The target is a DUF4326 domain-containing protein from Mycobacteriaceae, or possibly one domain of it. The binding site is a largely helical surface, bordered by loops, that mixes aromatic, polar and charged side chains.

Target sequence: MPERIQRKRTKGWKTPMCSCGCGTPARYVGRPGKWGNPFQVIETTPGHWSVIDENDVDYTEPPGGWTNKQRAMWKATGLYHNELVQWSEKHMMLPELRGHDLVCWCPLDSPCHADVLLHHANWDDAHA

The starting binder is a 63-residue minibinder with two helices joined by a loop: RRRRKRRRLLRELYKQLRHKIDFFSEQMKKYGFDDDDDYKEVFRDFINFLKKFLIFKLKKIFA

Predicted complex (target, then binder):
């Protein structure tokens, strides 16, 4: 089963080989890159997180920002999800991620756009 | 002429909607967003997502 992998800065860490047996490393889906999440979680003041896109549009709902970073990450993930399913070009490219492990910086216990990509790239239409 | 393509697209939309509901449920449980205060905000975001997705897809099907 393809999995989400957290990229780390620790000495000696390197991207593992994709578990699918393709002979190449797991796929990086962070920024910069076509699969990166343009909705960024930013600590705008200490202990407060906002969600701002690459055009400086602010999607932050609570005044001053969320005090729980995971809520901001959830919002950014949901915004990414909405964009992905509305844009036919990116949706049509999802098969290139099918079966591959995906790498990003987000902790595995936090919401991440890689969850969206993993799920949609590997969705089986056995529900037919 | 009748549009059999339209009926097929609507069936596909239903499957996609079910898929997104299941995904959302899994994510809420995985990240612990199903407690009382957090549930309301997170659930509202999910409902708004489904509405936008549905409107977008229906526009394409009936355009």
């Amino acid at each position: 089963m393809p999995e989400r992998i957290q990229r780390k800065r620790t000495k000696g860490w390197k991207t593992p080989m994709c578990s699918c047996g393709c002979g190449t490393p797991a796929r990086y889906v962070g920024r910069p890159g076509k699969w990166g999440n343009p909705f960024q979680v930013i600590e705008t003041t200490p202990g407060h997180w906002s969600v701002i896109d690459e055009n400086d549009v602010d999607y932050t709902e609570p005044p001053g920002g969320w005090t729980n970073k995971q809520r901001a990450m959830w919002k950014a993930t949901g915004l990414y999800h909405n964009e992905l399913v509305q844009w036919s070009e990116k949706h049509m490219m999802l098969p290139e991620l099918r079966g591959h492990d995906l790498v990003c910086w987000c902790p595995l216990d936090s919401p991440c756009h890689a969850d969206v990509l993993l799920h949609h790239a590997n969705w089986d239409d056995a529900h037919a | 002429r009748r549009r059999r393509k339209r009926r097929r697209l609507l069936r596909e939309l239903y499957k996609q909607l079910r898929h997104k509901i299941d995904f959302f449920s899994e994510q809420m449980k995985k990240y612990g967003f199903d407690d009382d205060d957090d549930y309301k905000e997170v659930f509202r975001d999910f409902i708004n997502f489904l509405k936008k997705f549905l409107i977008f897809k229906l526009k394409k099907i009936f355009a």

All structures here are predicted, and each outcome comes from comparing computed interfaces, with nothing measured. Each candidate makes one or more substitutions in the working design, the best binder so far. Residues belong to the binder unless labelled as the target's.

The first candidate combines F23→Q, F33→W and F56→Y. The predicted effect on target engagement is a decline, and the variant cannot be placed reliably. In the starting design, F23 in the first helix lies among target H81, D115, V116 and H119, loop residue F33 rests against target Q70, R71, W74 and P111, and F56 only grazes target V85. Glutamine gives up a broad nonpolar face and tryptophan needs extra room, so either could be responsible. The starting design stays.

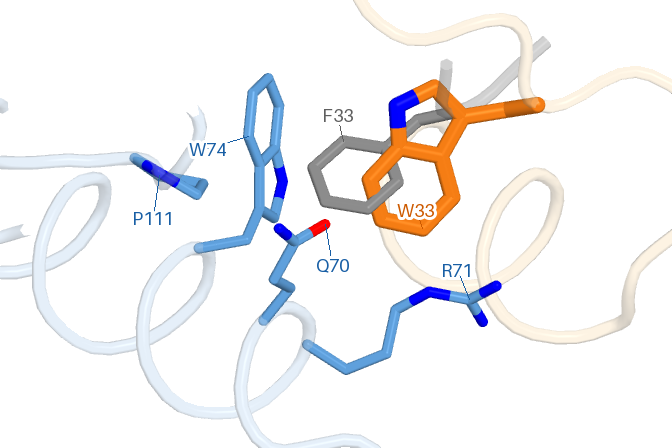
F33→W, laid onto the earlier design's pose, near target Q70, R71, W74 and P111, with the old side chain gray, the new one orange and target residues blue. Only one of the repeated predictions is pictured each time, with dashes for its possible hydrogen bonds; the text goes by what most predictions agree on, which may be fewer bonds.

With the working design as the baseline, Q27→M raises predicted affinity. Glutamine in the first helix touches target W74 and D115, while methionine keeps only the D115 contact. Nearby, Y31 gains contact with target W74 but loses hydrogen bonds to target R4 and S110. This mixed exchange does not clearly explain the gain, though a nonpolar side chain may be easier to bury here than an amide. M27 is carried forward.

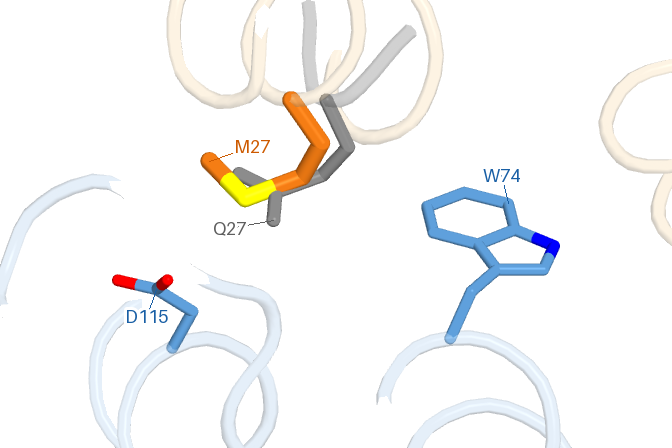
Q27→M beside target W74 and D115.

Incorporating Y14→F, H19→K and F33→P is expected to boost affinity greatly. Position 14 has no lasting target contact in either form. K19 keeps the histidine's contacts with target H120 and W123 and adds a backbone hydrogen bond to target H119. P33 still touches target W74, though no longer Q70, and M27 now reaches target P111. Proline may stiffen the loop favorably, but no single substitution can be credited. All three enter the working design.

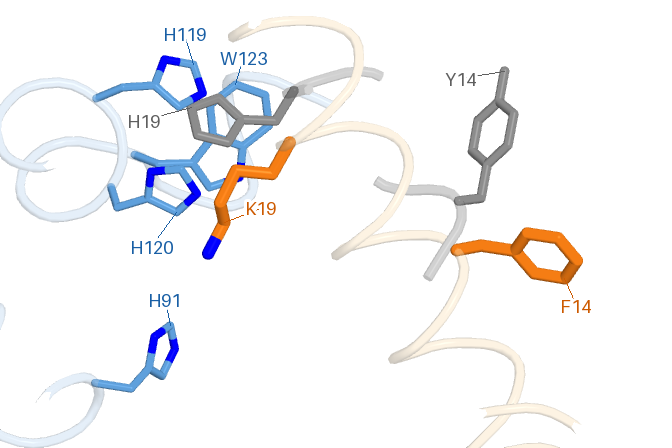
H19→K and Y14→F with target H91, H119, H120 and W123.

Setting K19→F, D22→Y and F49→Y against the working design gives a predicted tie. F19 lies against target H119, H120 and W123 without the backbone hydrogen bond, and Y22 loses the aspartate's contact with target H119. In the second helix, Y49 adds a hydrogen bond to target Q86. Gains and losses may cancel, and none of these is kept.

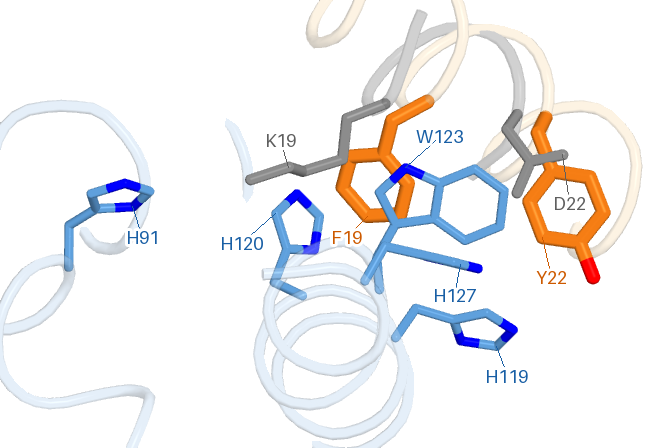
K19→F and D22→Y with target H91, H119, H120, W123 and H127.

The modelled effect of F23→M on target engagement is a large drop, with no dependable binding position. Methionine is hydrophobic too, so nonpolar character alone appears insufficient between target H81, D115, V116 and H119. Together with the earlier glutamine variant, this suggests that the pocket needs a flat, rigid ring. F23 stays.

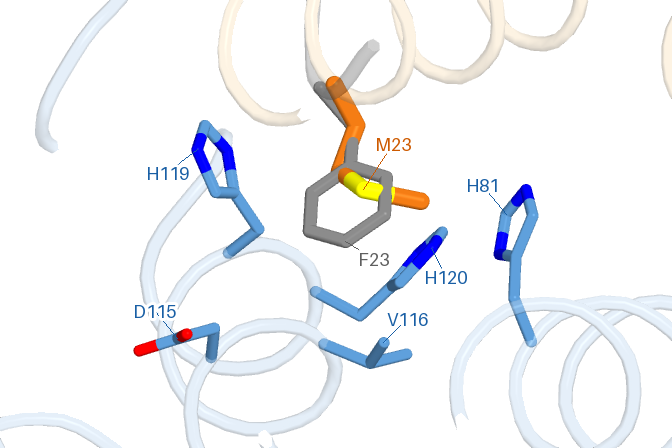
F23→M among target H81, D115, V116, H119 and H120.

Relative to the working design, Q16→M, M28→L and G32→P raise predicted affinity. Q16 only brushes target H91, whereas M16 settles against target V85, a natural nonpolar pairing. L28 keeps the contact with target W74, and P32 is as marginal to the interface as the glycine was, though it may restrain the loop. Elsewhere, F24 regains contact with target W74 and D34 hydrogen-bonds to target N68. The three are carried forward together, their separate shares unknown.

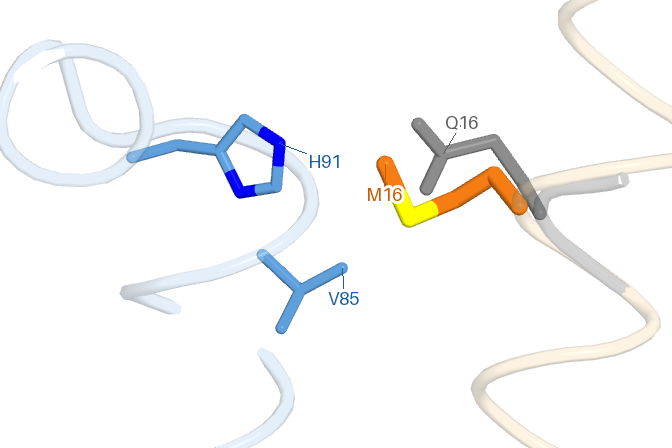
Q16→M near target V85 and H91.

Introducing L28→K, V42→A and F53→E is expected to reduce affinity sharply. K28 largely withdraws from target W74, and A42 still touches that ring but offers less surface. E53 gives up the phenylalanine's contact with target Q86, and Y31 also loses its hold on target W74. Thinning the nonpolar cover around this tryptophan is a plausible cause, and the candidate is dropped.

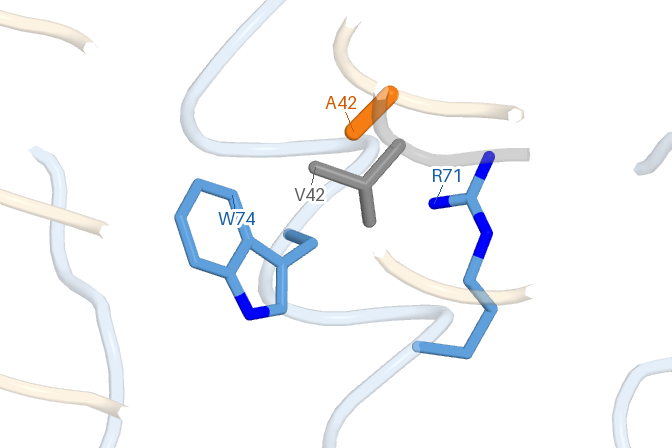
V42→A beside target R71 and W74.

Between M16→W, Y31→L and D38→F and the working design, the predicted advantage goes to the working design by a wide margin, and the variant finds no settled position. Y31 had hydrogen-bonded to target R4, D115 and, through backbone, W74, while lying along the target's D109–P111 loop. Leucine has neither its ring nor its hydroxyl. F38 also cannot form the aspartate's hydrogen bond to target N68, and W16 adds bulk near target V85, so the blame cannot be narrowed.

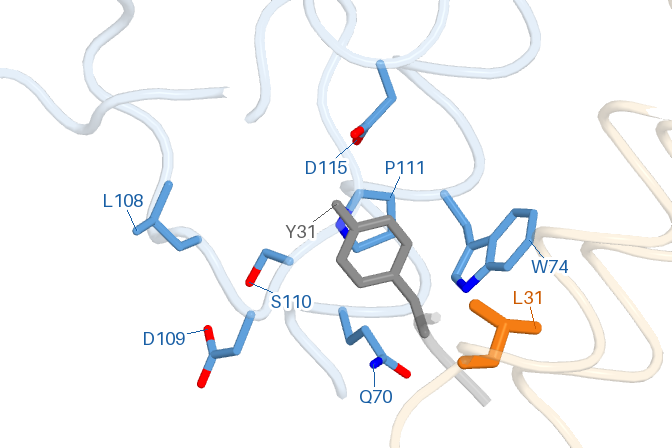
Y31→L, laid onto the earlier design's pose, with target Q70, W74, L108, D109, S110, P111 and D115.

With D22→N, predicted target engagement is comparable to that of the working design. The neutral amide sits closer against target H119 and W123, but E26 loses its hydrogen bond to target H119 and K15 its salt bridge to target D124. The charge at position 22 seems to matter little, and D22 remains.

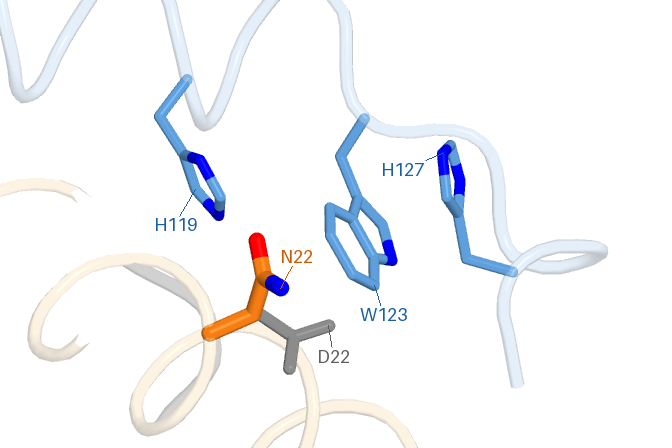
D22→N near target H119, W123 and H127.

Against the same baseline, Y31→T, E41→N and F53→H lower predicted affinity severely, leaving the binder's placement uncertain. Threonine has a hydroxyl but is probably too short to reach the tyrosine's partners. N41 cannot keep the glutamate's salt bridge with target R71, and H53 is more polar than the ring that lay against target Q86. Both candidates lacking Y31 fare badly, which points to that residue without isolating it. The working design is unchanged.

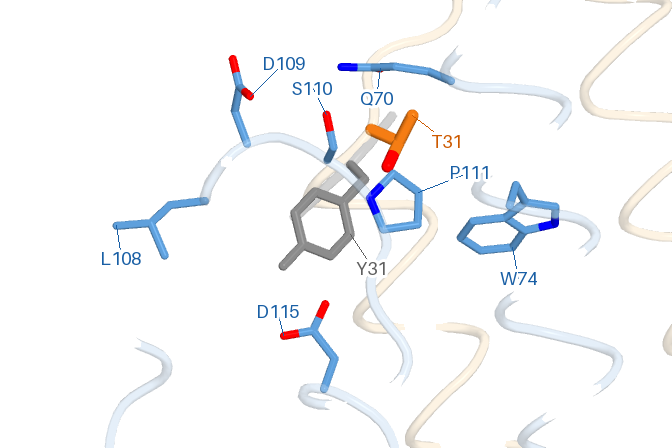
Y31→T with target Q70, W74, L108, D109, S110, P111 and D115.

Incorporating E41→R is expected to reduce affinity greatly. E41, in the second helix, sits near the like-charged target E61, so reversing its charge might look attractive. Yet it also forms a salt bridge with target R71 and a hydrogen bond with target W66. Arginine loses both and hardly reaches target E61. A positive charge beside target R71 is probably unwelcome, and E41 stays.

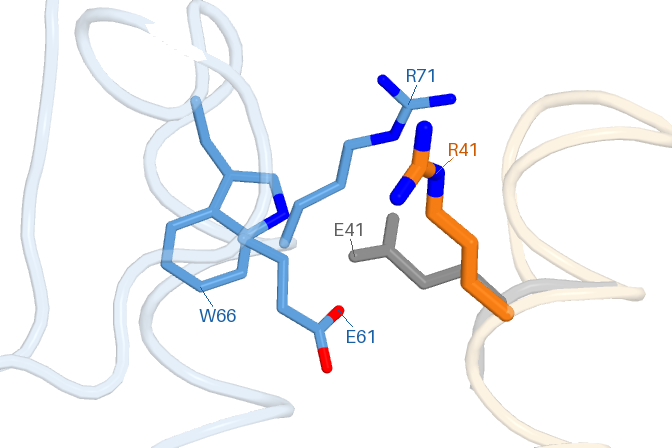
E41→R among target E61, W66 and R71.

For K20→Q, F24→A and V42→H versus the working design, the computed advantage lies heavily with the working design. Q20 keeps the lysine's contacts with target H81 and V85. A24, however, no longer reaches target W74, and H42 puts a polar ring against target R71 and W74. Poorer nonpolar cover of the tryptophan is again a possible cause, and the set is discarded.

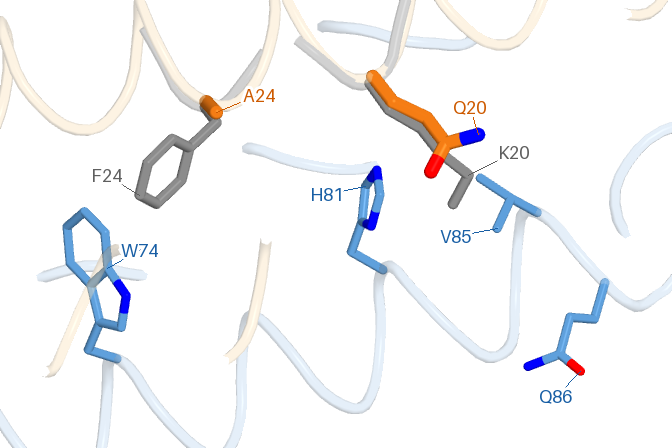
K20→Q and F24→A with target W74, H81, V85 and Q86.

The predicted effect of M27→I, E41→S and F49→Q on target engagement is about neutral. I27 keeps target W74 and D115 but loses P111, and Q49 retains only target N82. S41 replaces the salt bridge to target R71 with a hydrogen bond. This suggests that position 41 can do without a negative charge, and position 49 without a ring. The working design stands.

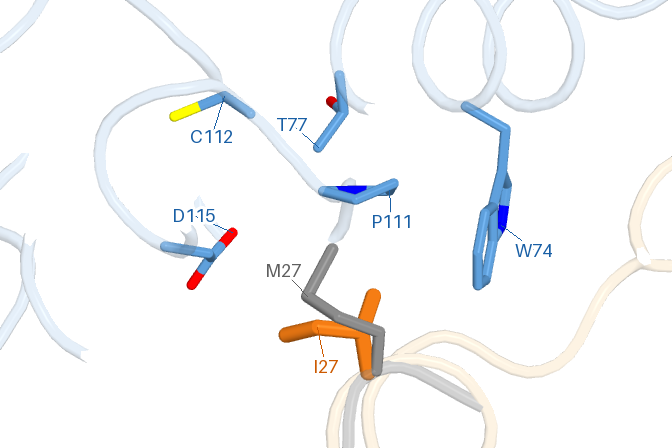
M27→I with target W74, T77, P111, C112 and D115.

Compared with the working design, K20→M and V42→I raise predicted affinity. M20 touches target H81 and V85 as the lysine did, without bringing a charge to that partly nonpolar patch. I42, one carbon larger than valine, keeps target W74 and also reaches R71. F49 shifts from target G78 and L79 toward V85 and Q86. A snugger nonpolar fit may explain the gain, and both substitutions are carried forward.

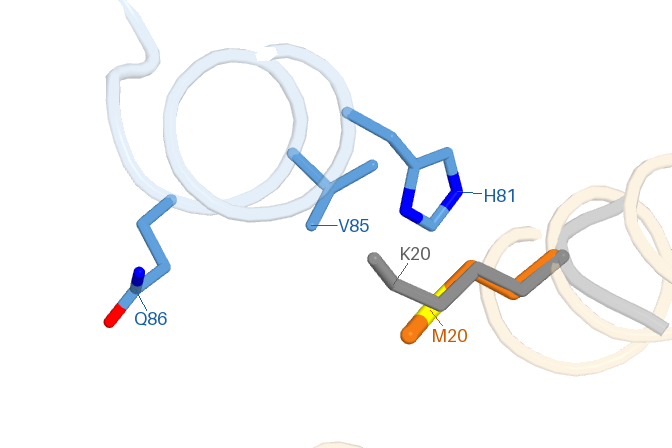
K20→M near target H81, V85 and Q86.

Adding R18→E, D34→E and F53→Y is not expected to alter affinity appreciably. E18 rests on target W123 as the arginine did. E34 keeps the loop's hydrogen bond to target N68 and adds some contact there, while Y53 meets target V85 and Q86 just as phenylalanine does. With the same partners throughout, little changes, and none is adopted.

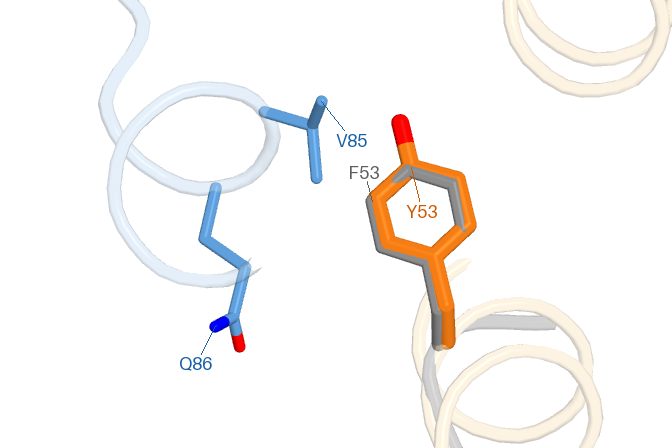
F53→Y beside target V85 and Q86.

Pitting R18→E and D34→E alone against the working design gives a computed tie. The contacts with target W123 and N68 persist, so the tyrosine in the previous candidate was apparently masking neither a gain nor a loss. R18 and D34 stay.

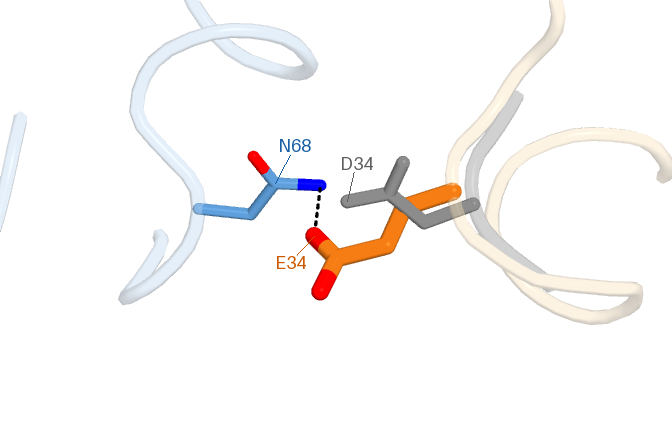
D34→E beside target N68.

The best design overall carries Y14→F, Q16→M, H19→K, K20→M, Q27→M, M28→L, G32→P, F33→P and V42→I. It is predicted to bind far better than the starting design, with a confidently modelled interface.

Final sequence: RRRRKRRRLLRELFKMLRKMIDFFSEMLKKYPPDDDDDYKEIFRDFINFLKKFLIFKLKKIFA

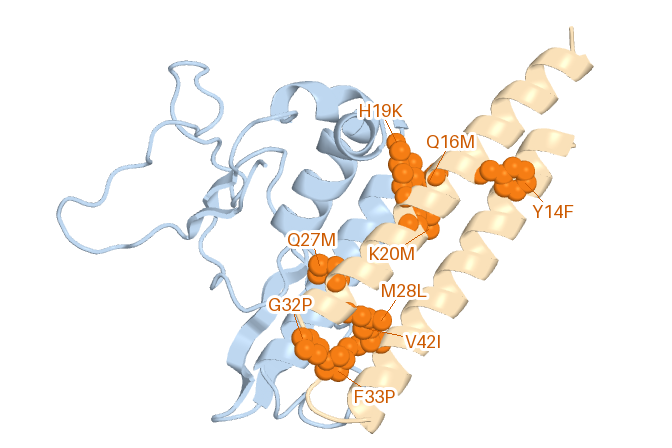
The whole final complex, with the target pale blue, the binder pale orange and side chains that differ from the start as orange spheres.

For this target, the predictions favor a phenylalanine at position 23, among target H81, D115, V116 and H119. On less direct evidence, they favor a tyrosine at 31, whose ring lies along the target's D109–P111 loop while it hydrogen-bonds to target R4 and D115. Nonpolar side chains at 24, 27, 28 and 42 are preferred around target W74, and methionines at 16 and 20 suit the patch around target V85. Lysine at 19 and prolines at 32 and 33 belong to favored combinations, though none was tested alone.

At the polar edge, the models favor hydrogen-bond acceptors at 34 and 38 for target N68, and glutamate or serine at 41 for target R71. Positions 18, 22 and 49 appear tolerant, and 53 accepts phenylalanine or tyrosine. The predictions advise against removing the ring at 23 or 31, stripping nonpolar cover from target W74, and placing a positive charge at 41.